The target is the response regulatory domain of ethylene receptor 1 from Cucumis melo var. cantalupensis.

Target sequence: KVLVMDDNGVSRSVTKGLLVHLGCEVTTAGSIEEFLRVVSQEHKVVFMDICTPGVDGYELAIRIREKFAKCHERPFMVVLTGNSDKVTKESCLRAGMDGLILKPVSIDKMRSVLSELI

Starting nanobody, numbered sequentially along the chain: QVQLVESGGGLVQAGASLRLSCAASGSTFKFGFEIFGWYRQAPGKQRELVAAISSTGTPPNYADSVKGRFTISRDRAKNMVYLQMNSLKPEDTAVYYCNFREWTERFIRESWGQGTQVTVSS

Folding the sequences together gives this model.
């Protein structure tokens, strides 16, 4: 079970489609409020788009780690980003992300991430 | 996989200083992107970030409650990370944990130490 957080409806649908094709049960969220309502320990991986205006994916990652701080398991957090420069990699470290996919997303990139995490 | 061992905890009086050490081993630092953190957990509370220092030269990050009193530093040659804690208060009482995160090729790996107790008496 995976969760896709992306407030861009087209991007969200593309990401969902790739994951469904790979055999995942996919839940989506279009807003931080919706995301925090639905995220649970049942989600093995969360894919987050940190470049979306009005959404701070790094702050969201911090909140997820706080929400699951006492839990035995928490979802792995993978950022979807247009940039993998040094600044982005540093932000991922500080936020406690688990991985990164450079956009545009592809089935091969998704398969690779899922095989490492699942 | 990185192994972390904390030391330097103890019982001290309010206003005192204490220096925590974290010895890291087992990492190659292959990709040059890593961060060390000190976290603490007081009884009945959630674990919270205290200070973090990265390999990129970015200034260290501190929790508001410790700014100006605590300093994180790193000795790369010895693979040591330190937390200098000055002007200690009873509310700083907690188990302090060393944390390490590093990029591998595509993923970030995270390791925790087992913790060291710091107790600050009034």
């Amino acid at each position: 079970k995976v969760l896709v957080m992306d407030d861009n409806g087209v991007s969200r649908s593309v990401t969902k489609g790739l994951l469904v094709h790979l055999g995942c049960e996919v839940t989506t969220a279009g807003s931080i409020e919706e995301f925090l309502r639905v995220v649970s320990q049942e989600h093995k991986v969360v894919f987050m788009d940190i470049c979306t205006p009005g959404v701070d994916g790094y702050e969201l990652a911090i909140r997820i780690r706080e929400k699951f701080a006492k839990c035995h398991e928490r979802p792995f957090m993978v950022v979807l980003t247009g940039n993998s420069d040094k600044v982005t990699k540093e932000s991922c470290l500080r936020a406690g992300m688990d991985g990164l996919i450079l956009k545009p997303v592809s089935i091969d990139k998704m398969r690779s991430v899922l095989s490492e995490l699942i | 996989q990185v192994q972390l061992v904390e030391s330097g905890g103890g019982l001290v009086q309010a206003g005192a200083s204490l220096r925590l050490s974290c010895a890291a081993s087992g990492s190659t630092f292959k990709f040059g992107f890593e961060i060390f953190g000190w976290y603490r957990q007081a009884p009945g509370k959630q674990r919270e970030l205290v200070a973090a220092i990265s390999s990129t030269g970015t200034p260290p990050n501190y929790a508001d409650s410790v700014k100006g009193r605590f300093t994180i530093s790193r000795d790369r040659a010895k693979n040591m990370v330190y937390l200098q804690m000055n002007s200690l208060k009873p509310e700083d009482t907690a188990v302090y944990y060393c944390n390490f995160r590093e990029w591998t090729e595509r993923f970030i790996r995270e390791s925790w130490g087992q913790g060291t107790q710091v107790t600050v008496s009034s």

Nothing here has been assayed: all structures and effects on binding are model predictions.

## Variant 1: positions 54 and 110

The binder takes threonine in place of Ser54 and aspartate in place of Glu110. Ser54, in CDR2, hydrogen-bonds to the target's Glu90, and Glu110, in CDR3, forms a salt bridge with its Arg65.

Upon these mutations, the complex is predicted to form far less readily, and the starting design remains the reference. The model cannot place the binder reliably. The shorter aspartate may fall short of Arg65, though threonine could also contribute.

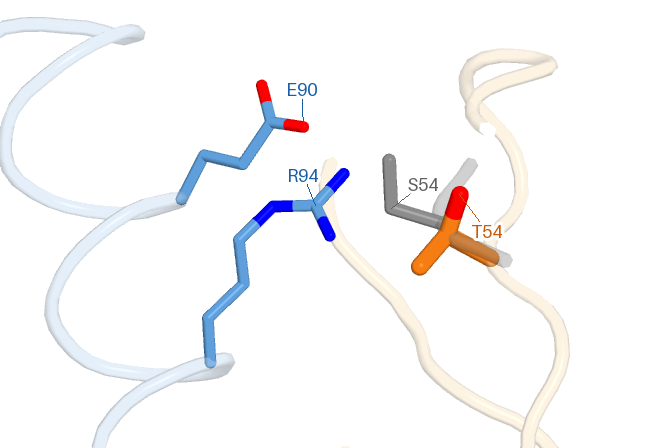
Threonine in place of Ser54 near the target's Glu90 and Arg94, with the old side chain gray, the new one orange and target residues blue. Each close-up shows one of several predicted models, with close polar atoms joined by dashes; the discussion ignores those that don't recur across predictions.

## Variant 2: position 35

Here we have leucine in place of Ile35, a CDR1 residue resting against the target's Leu93 and Arg94.

With leucine present, the model has the target engaged better than by the reference, so this variant becomes the new reference. The partners are unchanged and do not explain the gain. Leucine branches farther from the backbone and may simply fit them more comfortably.

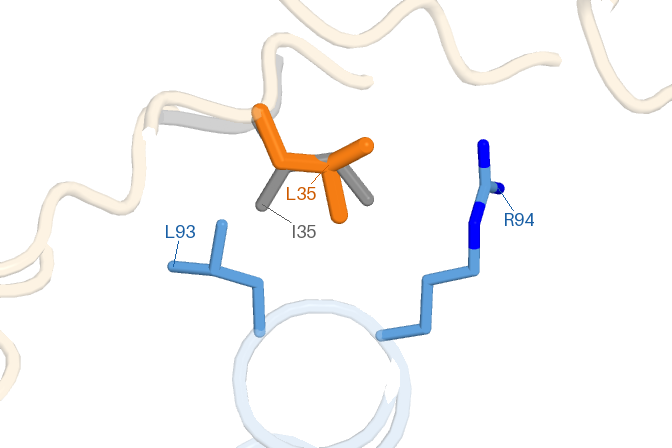
Leucine in place of Ile35, with the target's Leu93 and Arg94.

## Variant 3: positions 102 and 103

CDR3 receives isoleucine in place of Glu102 and histidine in place of Trp103. Glu102 only grazes the target's Leu93. Trp103 lies against Lys89, Cys92, Leu93, Gly99 and Leu100, and hydrogen-bonds to the Lys89 backbone.

The predicted outcome is a large loss of affinity, and the reference stands. No dependable complex emerges. Histidine is the likelier cause, being too small and polar to cover this largely nonpolar patch.

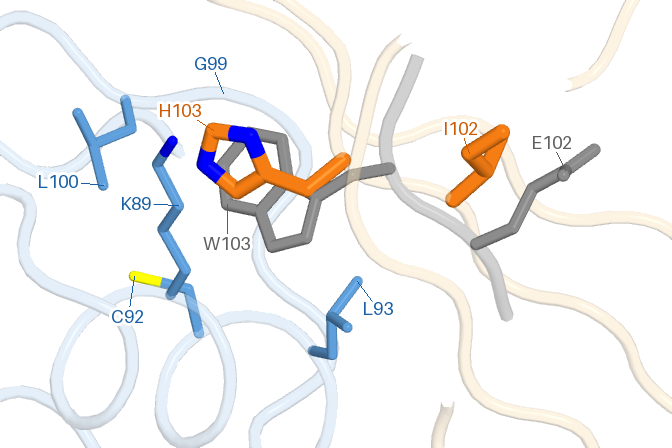
Histidine in place of Trp103 and isoleucine in place of Glu102, with the target's Lys89, Cys92, Leu93 and Leu100.

## Variant 4: position 54

This variant has tryptophan in place of Ser54, a hydrogen-bond partner of the target's Glu90.

Predicted binding is about level with the reference, which is kept. The ring lies over Glu90, Leu93 and Arg94, but the hydrogen bond goes, as does the contact between the binder's Leu35 and Arg94. Gains and losses may roughly cancel.

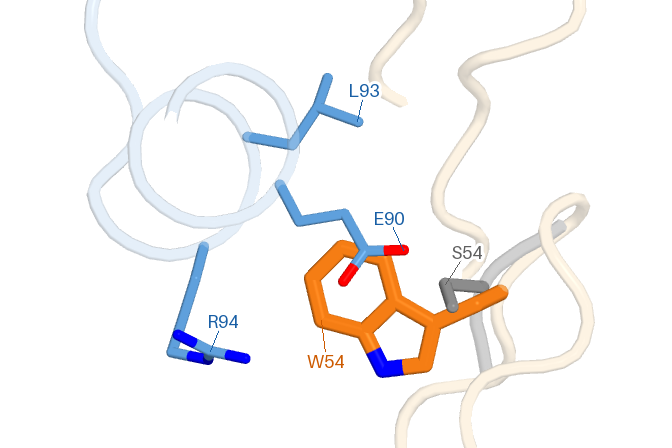
Tryptophan in place of Ser54, with the target's Glu90, Leu93 and Arg94.

## Variant 5: positions 61 and 107

The mutations are isoleucine in place of Asn61 and leucine in place of Phe107. Asn61, in CDR2, just brushes the target's Arg94, while Phe107, in CDR3, sits against its Val113, Glu116 and Leu117.

The computed effect on binding is unfavorable, and neither is kept. Ile61 meets Arg94, which gains a hydrogen bond to the backbone of the binder's Pro59 and loses one to its Arg101. Leu107 no longer reaches Val113, suggesting poorer coverage of that helix without the ring.

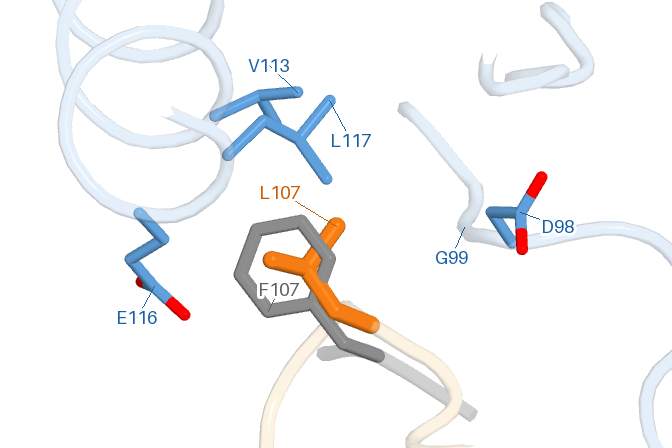
Leucine in place of Phe107, with the target's Val113, Glu116 and Leu117.

## Variant 6: position 33

Consider methionine in place of Phe33, which leans from CDR1 against the target's Lys86 and Lys89.

If methionine is introduced, binding is expected to stay about the same, so the reference is unchanged. Met33 keeps both lysines and adds Glu90. A flexible chain apparently covers the lysines' hydrocarbon stems about as well as a ring.

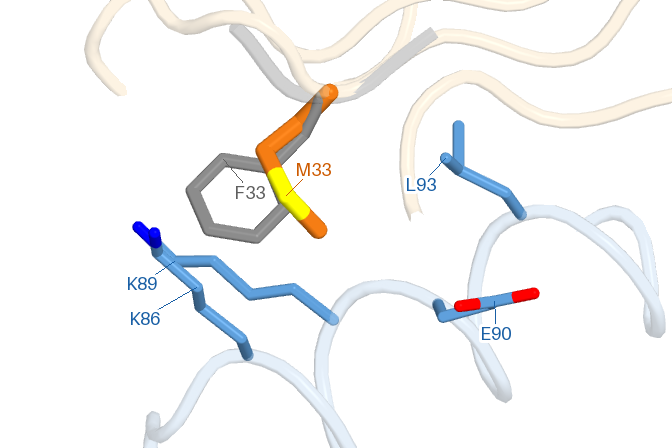
Methionine in place of Phe33, with the target's Lys86, Lys89 and Glu90.

## Variant 7: positions 56, 106 and 107

The binder carries asparagine in place of Thr56, lysine in place of Arg106 and tyrosine in place of Phe107. On the target, Thr56 (CDR2) touches Lys86 and hydrogen-bonds to Glu90, Arg106 (CDR3) hydrogen-bonds to Ser112, and Phe107 covers Val113, Glu116 and Leu117.

Upon these mutations, the modelled complex forms less readily, and we keep the reference. Asn56 preserves the hydrogen bond, while Lys106 only skims Gly99 and Leu100. Tyr107 hydrogen-bonds to Ser112 but leaves Leu117, perhaps a poor trade of nonpolar contact for polar.

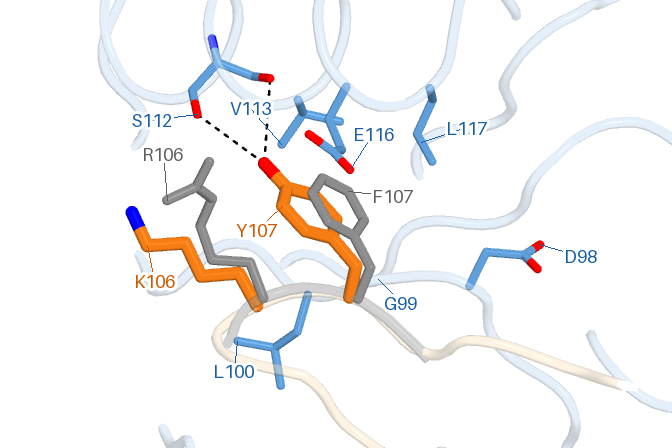
Tyrosine in place of Phe107 and lysine in place of Arg106, with the target's Leu100, Ser112, Val113 and Leu117.

## Variant 8: positions 103, 106 and 107

CDR3 takes methionine in place of Trp103, serine in place of Arg106 and serine in place of Phe107. The original residues contact, respectively, the target's patch around Leu93, its Ser112, and the helix bearing Val113 and Leu117.

With these in place, the target is predicted to be engaged far worse, and the variant is dropped. Its position on the target is uncertain. Losing both rings probably removes too much buried surface.

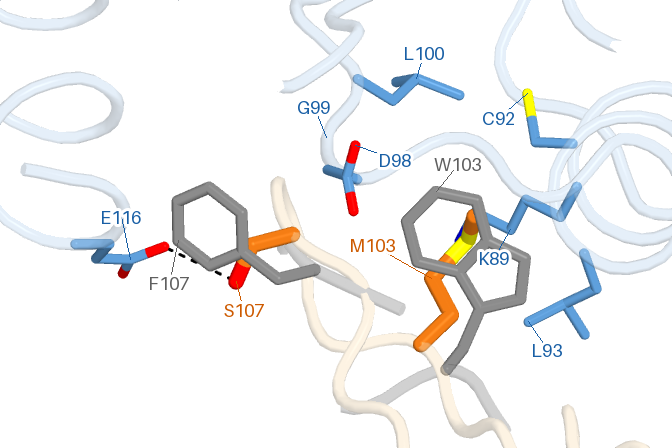
Methionine in place of Trp103 and serine in place of Phe107, with the target's Cys92, Leu93, Leu100 and Glu116.

## Variant 9: positions 56, 106 and 108

We have glutamate in place of Thr56, threonine in place of Arg106 and serine in place of Ile108. Thr56 and Arg106 hydrogen-bond to the target's Glu90 and Ser112, respectively. Ile108, in CDR3, nestles against Cys92, Leu93, Met97 and Asp98, pairing backbones with Asp98.

The prediction is a large loss of affinity, leaving the reference as it is. No trustworthy structure results. Glu56 might be repelled by Glu90, and Ser108 might leave a nonpolar site unfilled.

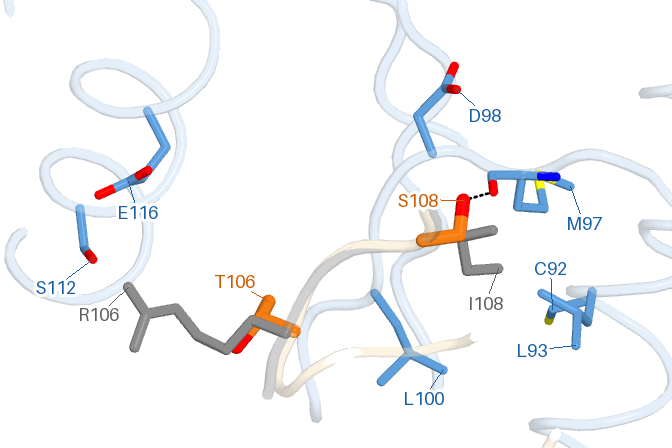
Serine in place of Ile108 and threonine in place of Arg106, with the target's Leu93, Met97, Asp98 and Ser112.

## Variant 10: positions 61 and 106

This variant has glutamine in place of Asn61, which scarcely reaches the target's Arg94, and tryptophan in place of Arg106, which hydrogen-bonds to its Ser112.

Predicted binding is up, and the variant becomes the reference. Gln61, one carbon longer, hydrogen-bonds to Arg94. Trp106 rests on the target's Leu100 and forms a backbone-to-backbone hydrogen bond with it, plausibly securing CDR3 to that strand. Either mutation, or both, could be responsible.

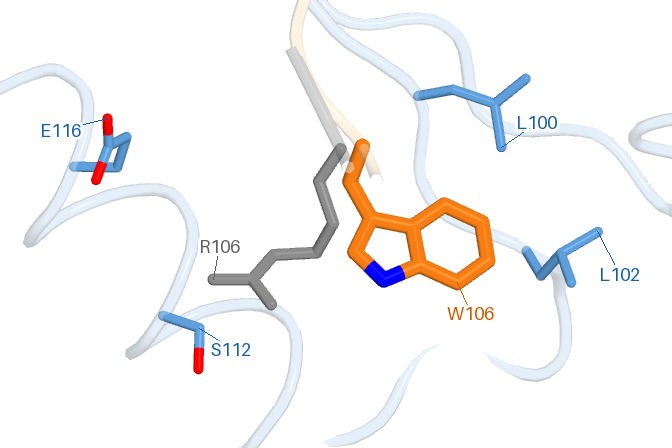
Tryptophan in place of Arg106, with the target's Leu100, Leu102 and Ser112.

## Variant 11: positions 33, 34 and 102

The mutations are methionine in place of Phe33, lysine in place of Glu34 and valine in place of Glu102. Phe33 contacts the target's Lys86 and Lys89, and both glutamates make only glancing contact with its Leu93.

The modelled effect on binding is favorable, and all three enter the reference. Met33 extends to Glu90 and Leu93, and the binder's Thr58 settles against Glu90. Lys34 and Val102 remain peripheral. Since methionine alone was neutral earlier, the contacts do not fully explain this gain. Removing negative charge near the target's Glu90 may help.

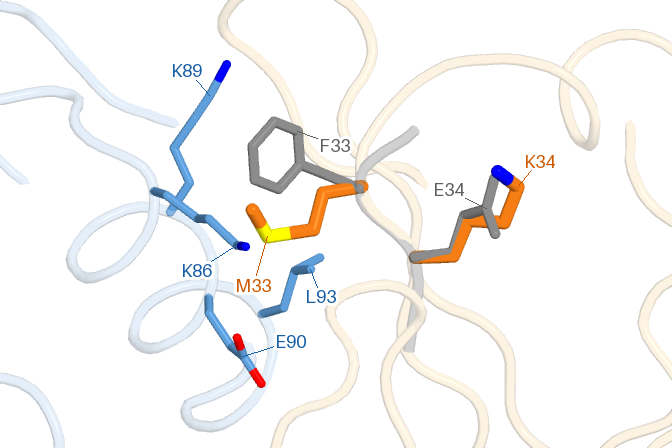
Methionine in place of Phe33 and lysine in place of Glu34, with the target's Lys86, Lys89, Glu90 and Leu93.

## Variant 12: positions 106, 107 and 110

CDR3 receives methionine in place of Trp106, histidine in place of Phe107 and tryptophan in place of Glu110. On the target, Trp106 lies along Leu100 and Leu102, Phe107 covers Val113, Glu116 and Leu117, and Glu110 pairs with Arg65.

If these are introduced, binding is expected to weaken greatly, so the reference holds. Met106 retains the backbone bond but turns toward Lys109 and Val113, and His107 keeps only Glu116. Trp110 touches Gly96 and hydrogen-bonds to Asp98, which probably cannot offset the lost salt bridge and nonpolar contacts.

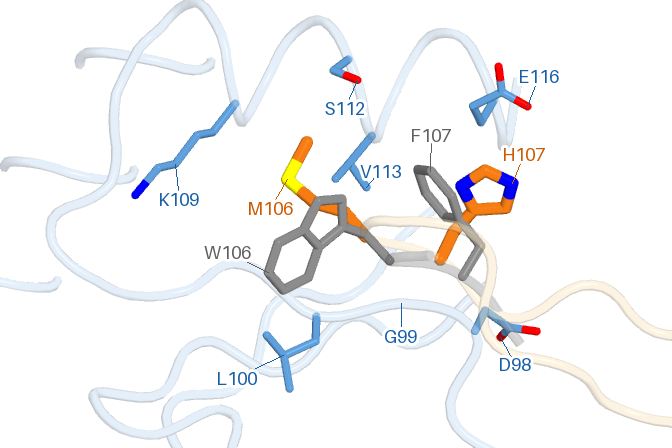
Histidine in place of Phe107 and methionine in place of Trp106, with the target's Leu100, Lys109, Val113 and Glu116.

## Variant 13: positions 35, 103 and 107

Here the binder has threonine in place of Leu35, arginine in place of Trp103 and isoleucine in place of Phe107. Leu35 and Trp103 both contact the target's Leu93, among other residues, and Phe107 lies on the Val113 helix.

Upon these mutations, the complex is predicted to form far less readily, and none is kept. The model finds no convincing arrangement. Polar groups around Leu93 are a likely cost, especially an arginine near the target's Lys89.

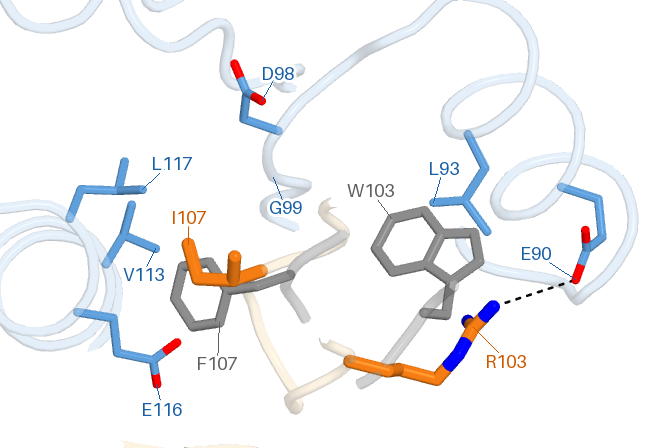
Isoleucine in place of Phe107 and arginine in place of Trp103, with the target's Leu93, Val113 and Leu117.

## Variant 14: positions 58 and 107

We take isoleucine in place of Thr58 and methionine in place of Phe107. Thr58, in CDR2, hydrogen-bonds to the target's Glu90, and Phe107 contacts its Val113, Glu116 and Leu117.

With both in place, the model has the target engaged worse, and the reference stays. Ile58 touches Glu90 but lacks a hydroxyl to bond with it. Met107 moves to Phe76, while the binder's Trp106 slides off Leu100 toward Val113 and Glu116. Phenylalanine may therefore help position its neighbor.

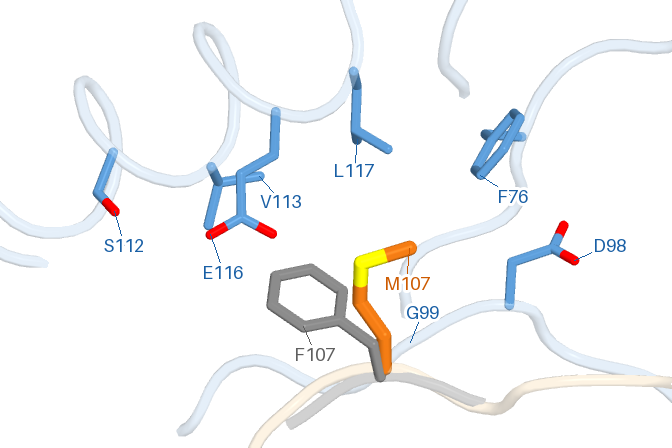
Methionine in place of Phe107, with the target's Phe76, Val113, Glu116 and Leu117.

## Variant 15: positions 33, 103 and 107

The binder carries tyrosine in place of Met33, leucine in place of Trp103 and leucine in place of Phe107. Met33 spans the target's Lys86, Lys89, Glu90 and Leu93. Trp103 covers Lys89, Cys92, Leu93 and Leu100, and Phe107 covers the Val113 helix.

A large loss of affinity is predicted, so the reference is retained. Tyr33 reaches only the lysines, Leu103 keeps just Lys89 and Leu93 without the hydrogen bond, and Leu107 hardly meets the target. Hydrophobicity alone seems insufficient where the two CDR3 rings sat.

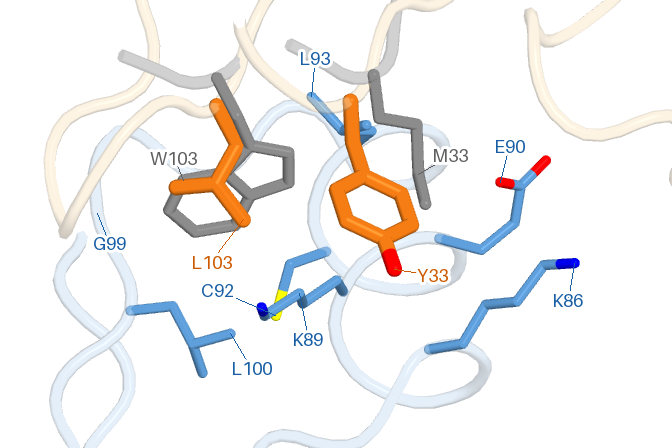
Leucine in place of Trp103 and tyrosine in place of Met33, with the target's Lys86, Lys89, Cys92, Leu93 and Leu100.

## Variant 16: position 54

The mutation is alanine in place of Ser54, removing the hydroxyl that bonds to the target's Glu90.

Predicted binding is essentially flat, and the reference is unchanged. Ala54 still touches Glu90, while the binder's framework Gln46 loses a hydrogen bond to the target's Glu66 backbone. The serine hydroxyl seems dispensable, perhaps because Thr56 and Thr58 also serve Glu90.

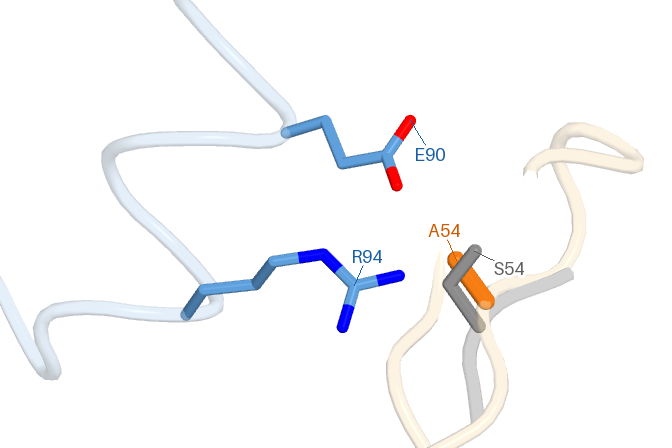
Alanine in place of Ser54, with the target's Glu90 and Arg94.

## The best design and what the target favors

Variant 11 is best overall, with a confidently modelled interface and far better predicted binding than the start. It carries the mutations to Met33, Lys34, Leu35, Gln61, Val102 and Trp106.

Final sequence: QVQLVESGGGLVQAGASLRLSCAASGSTFKFGMKLFGWYRQAPGKQRELVAAISSTGTPPQYADSVKGRFTISRDRAKNMVYLQMNSLKPEDTAVYYCNFRVWTEWFIRESWGQGTQVTVSS

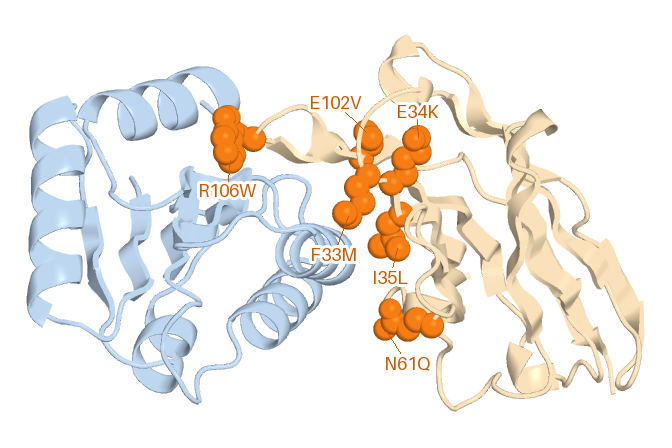
The whole final complex, with the target pale blue, the binder pale orange and side chains that differ from the start as orange spheres.

The predictions favor a bulky, hydrophobic CDR3. Trp103 and Ile108 cover the target's patch around Cys92 and Leu93, Trp106 lies on Leu100 and Leu102, and Phe107 covers Val113 and Leu117. Backbone hydrogen bonds from positions 106 and 108 tie the loop to the target's Leu100 and Asp98. In CDR1, leucine at 35 is the only mutation predicted to help on its own, and methionine or phenylalanine suits 33.

Around this core, the predictions favor polar partners: the binder's Thr56 and Thr58 for the target's Glu90, Gln61 for Arg94, and Glu110 for Arg65. The binder's Arg109 also forms a salt bridge with Glu116, and its Arg101 bonds to the backbone of Leu93 and Arg94, though neither was varied. Position 54 accepts serine, alanine or tryptophan with little predicted difference.

The models argue against replacing Trp103 or Phe107, even with other hydrophobic residues, making positions 35 or 108 small and polar, and giving up Glu110. Each of these changes came with other mutations, so the warnings rest on patterns and chemistry, and they are strongest for the repeatedly varied Trp103 and Phe107.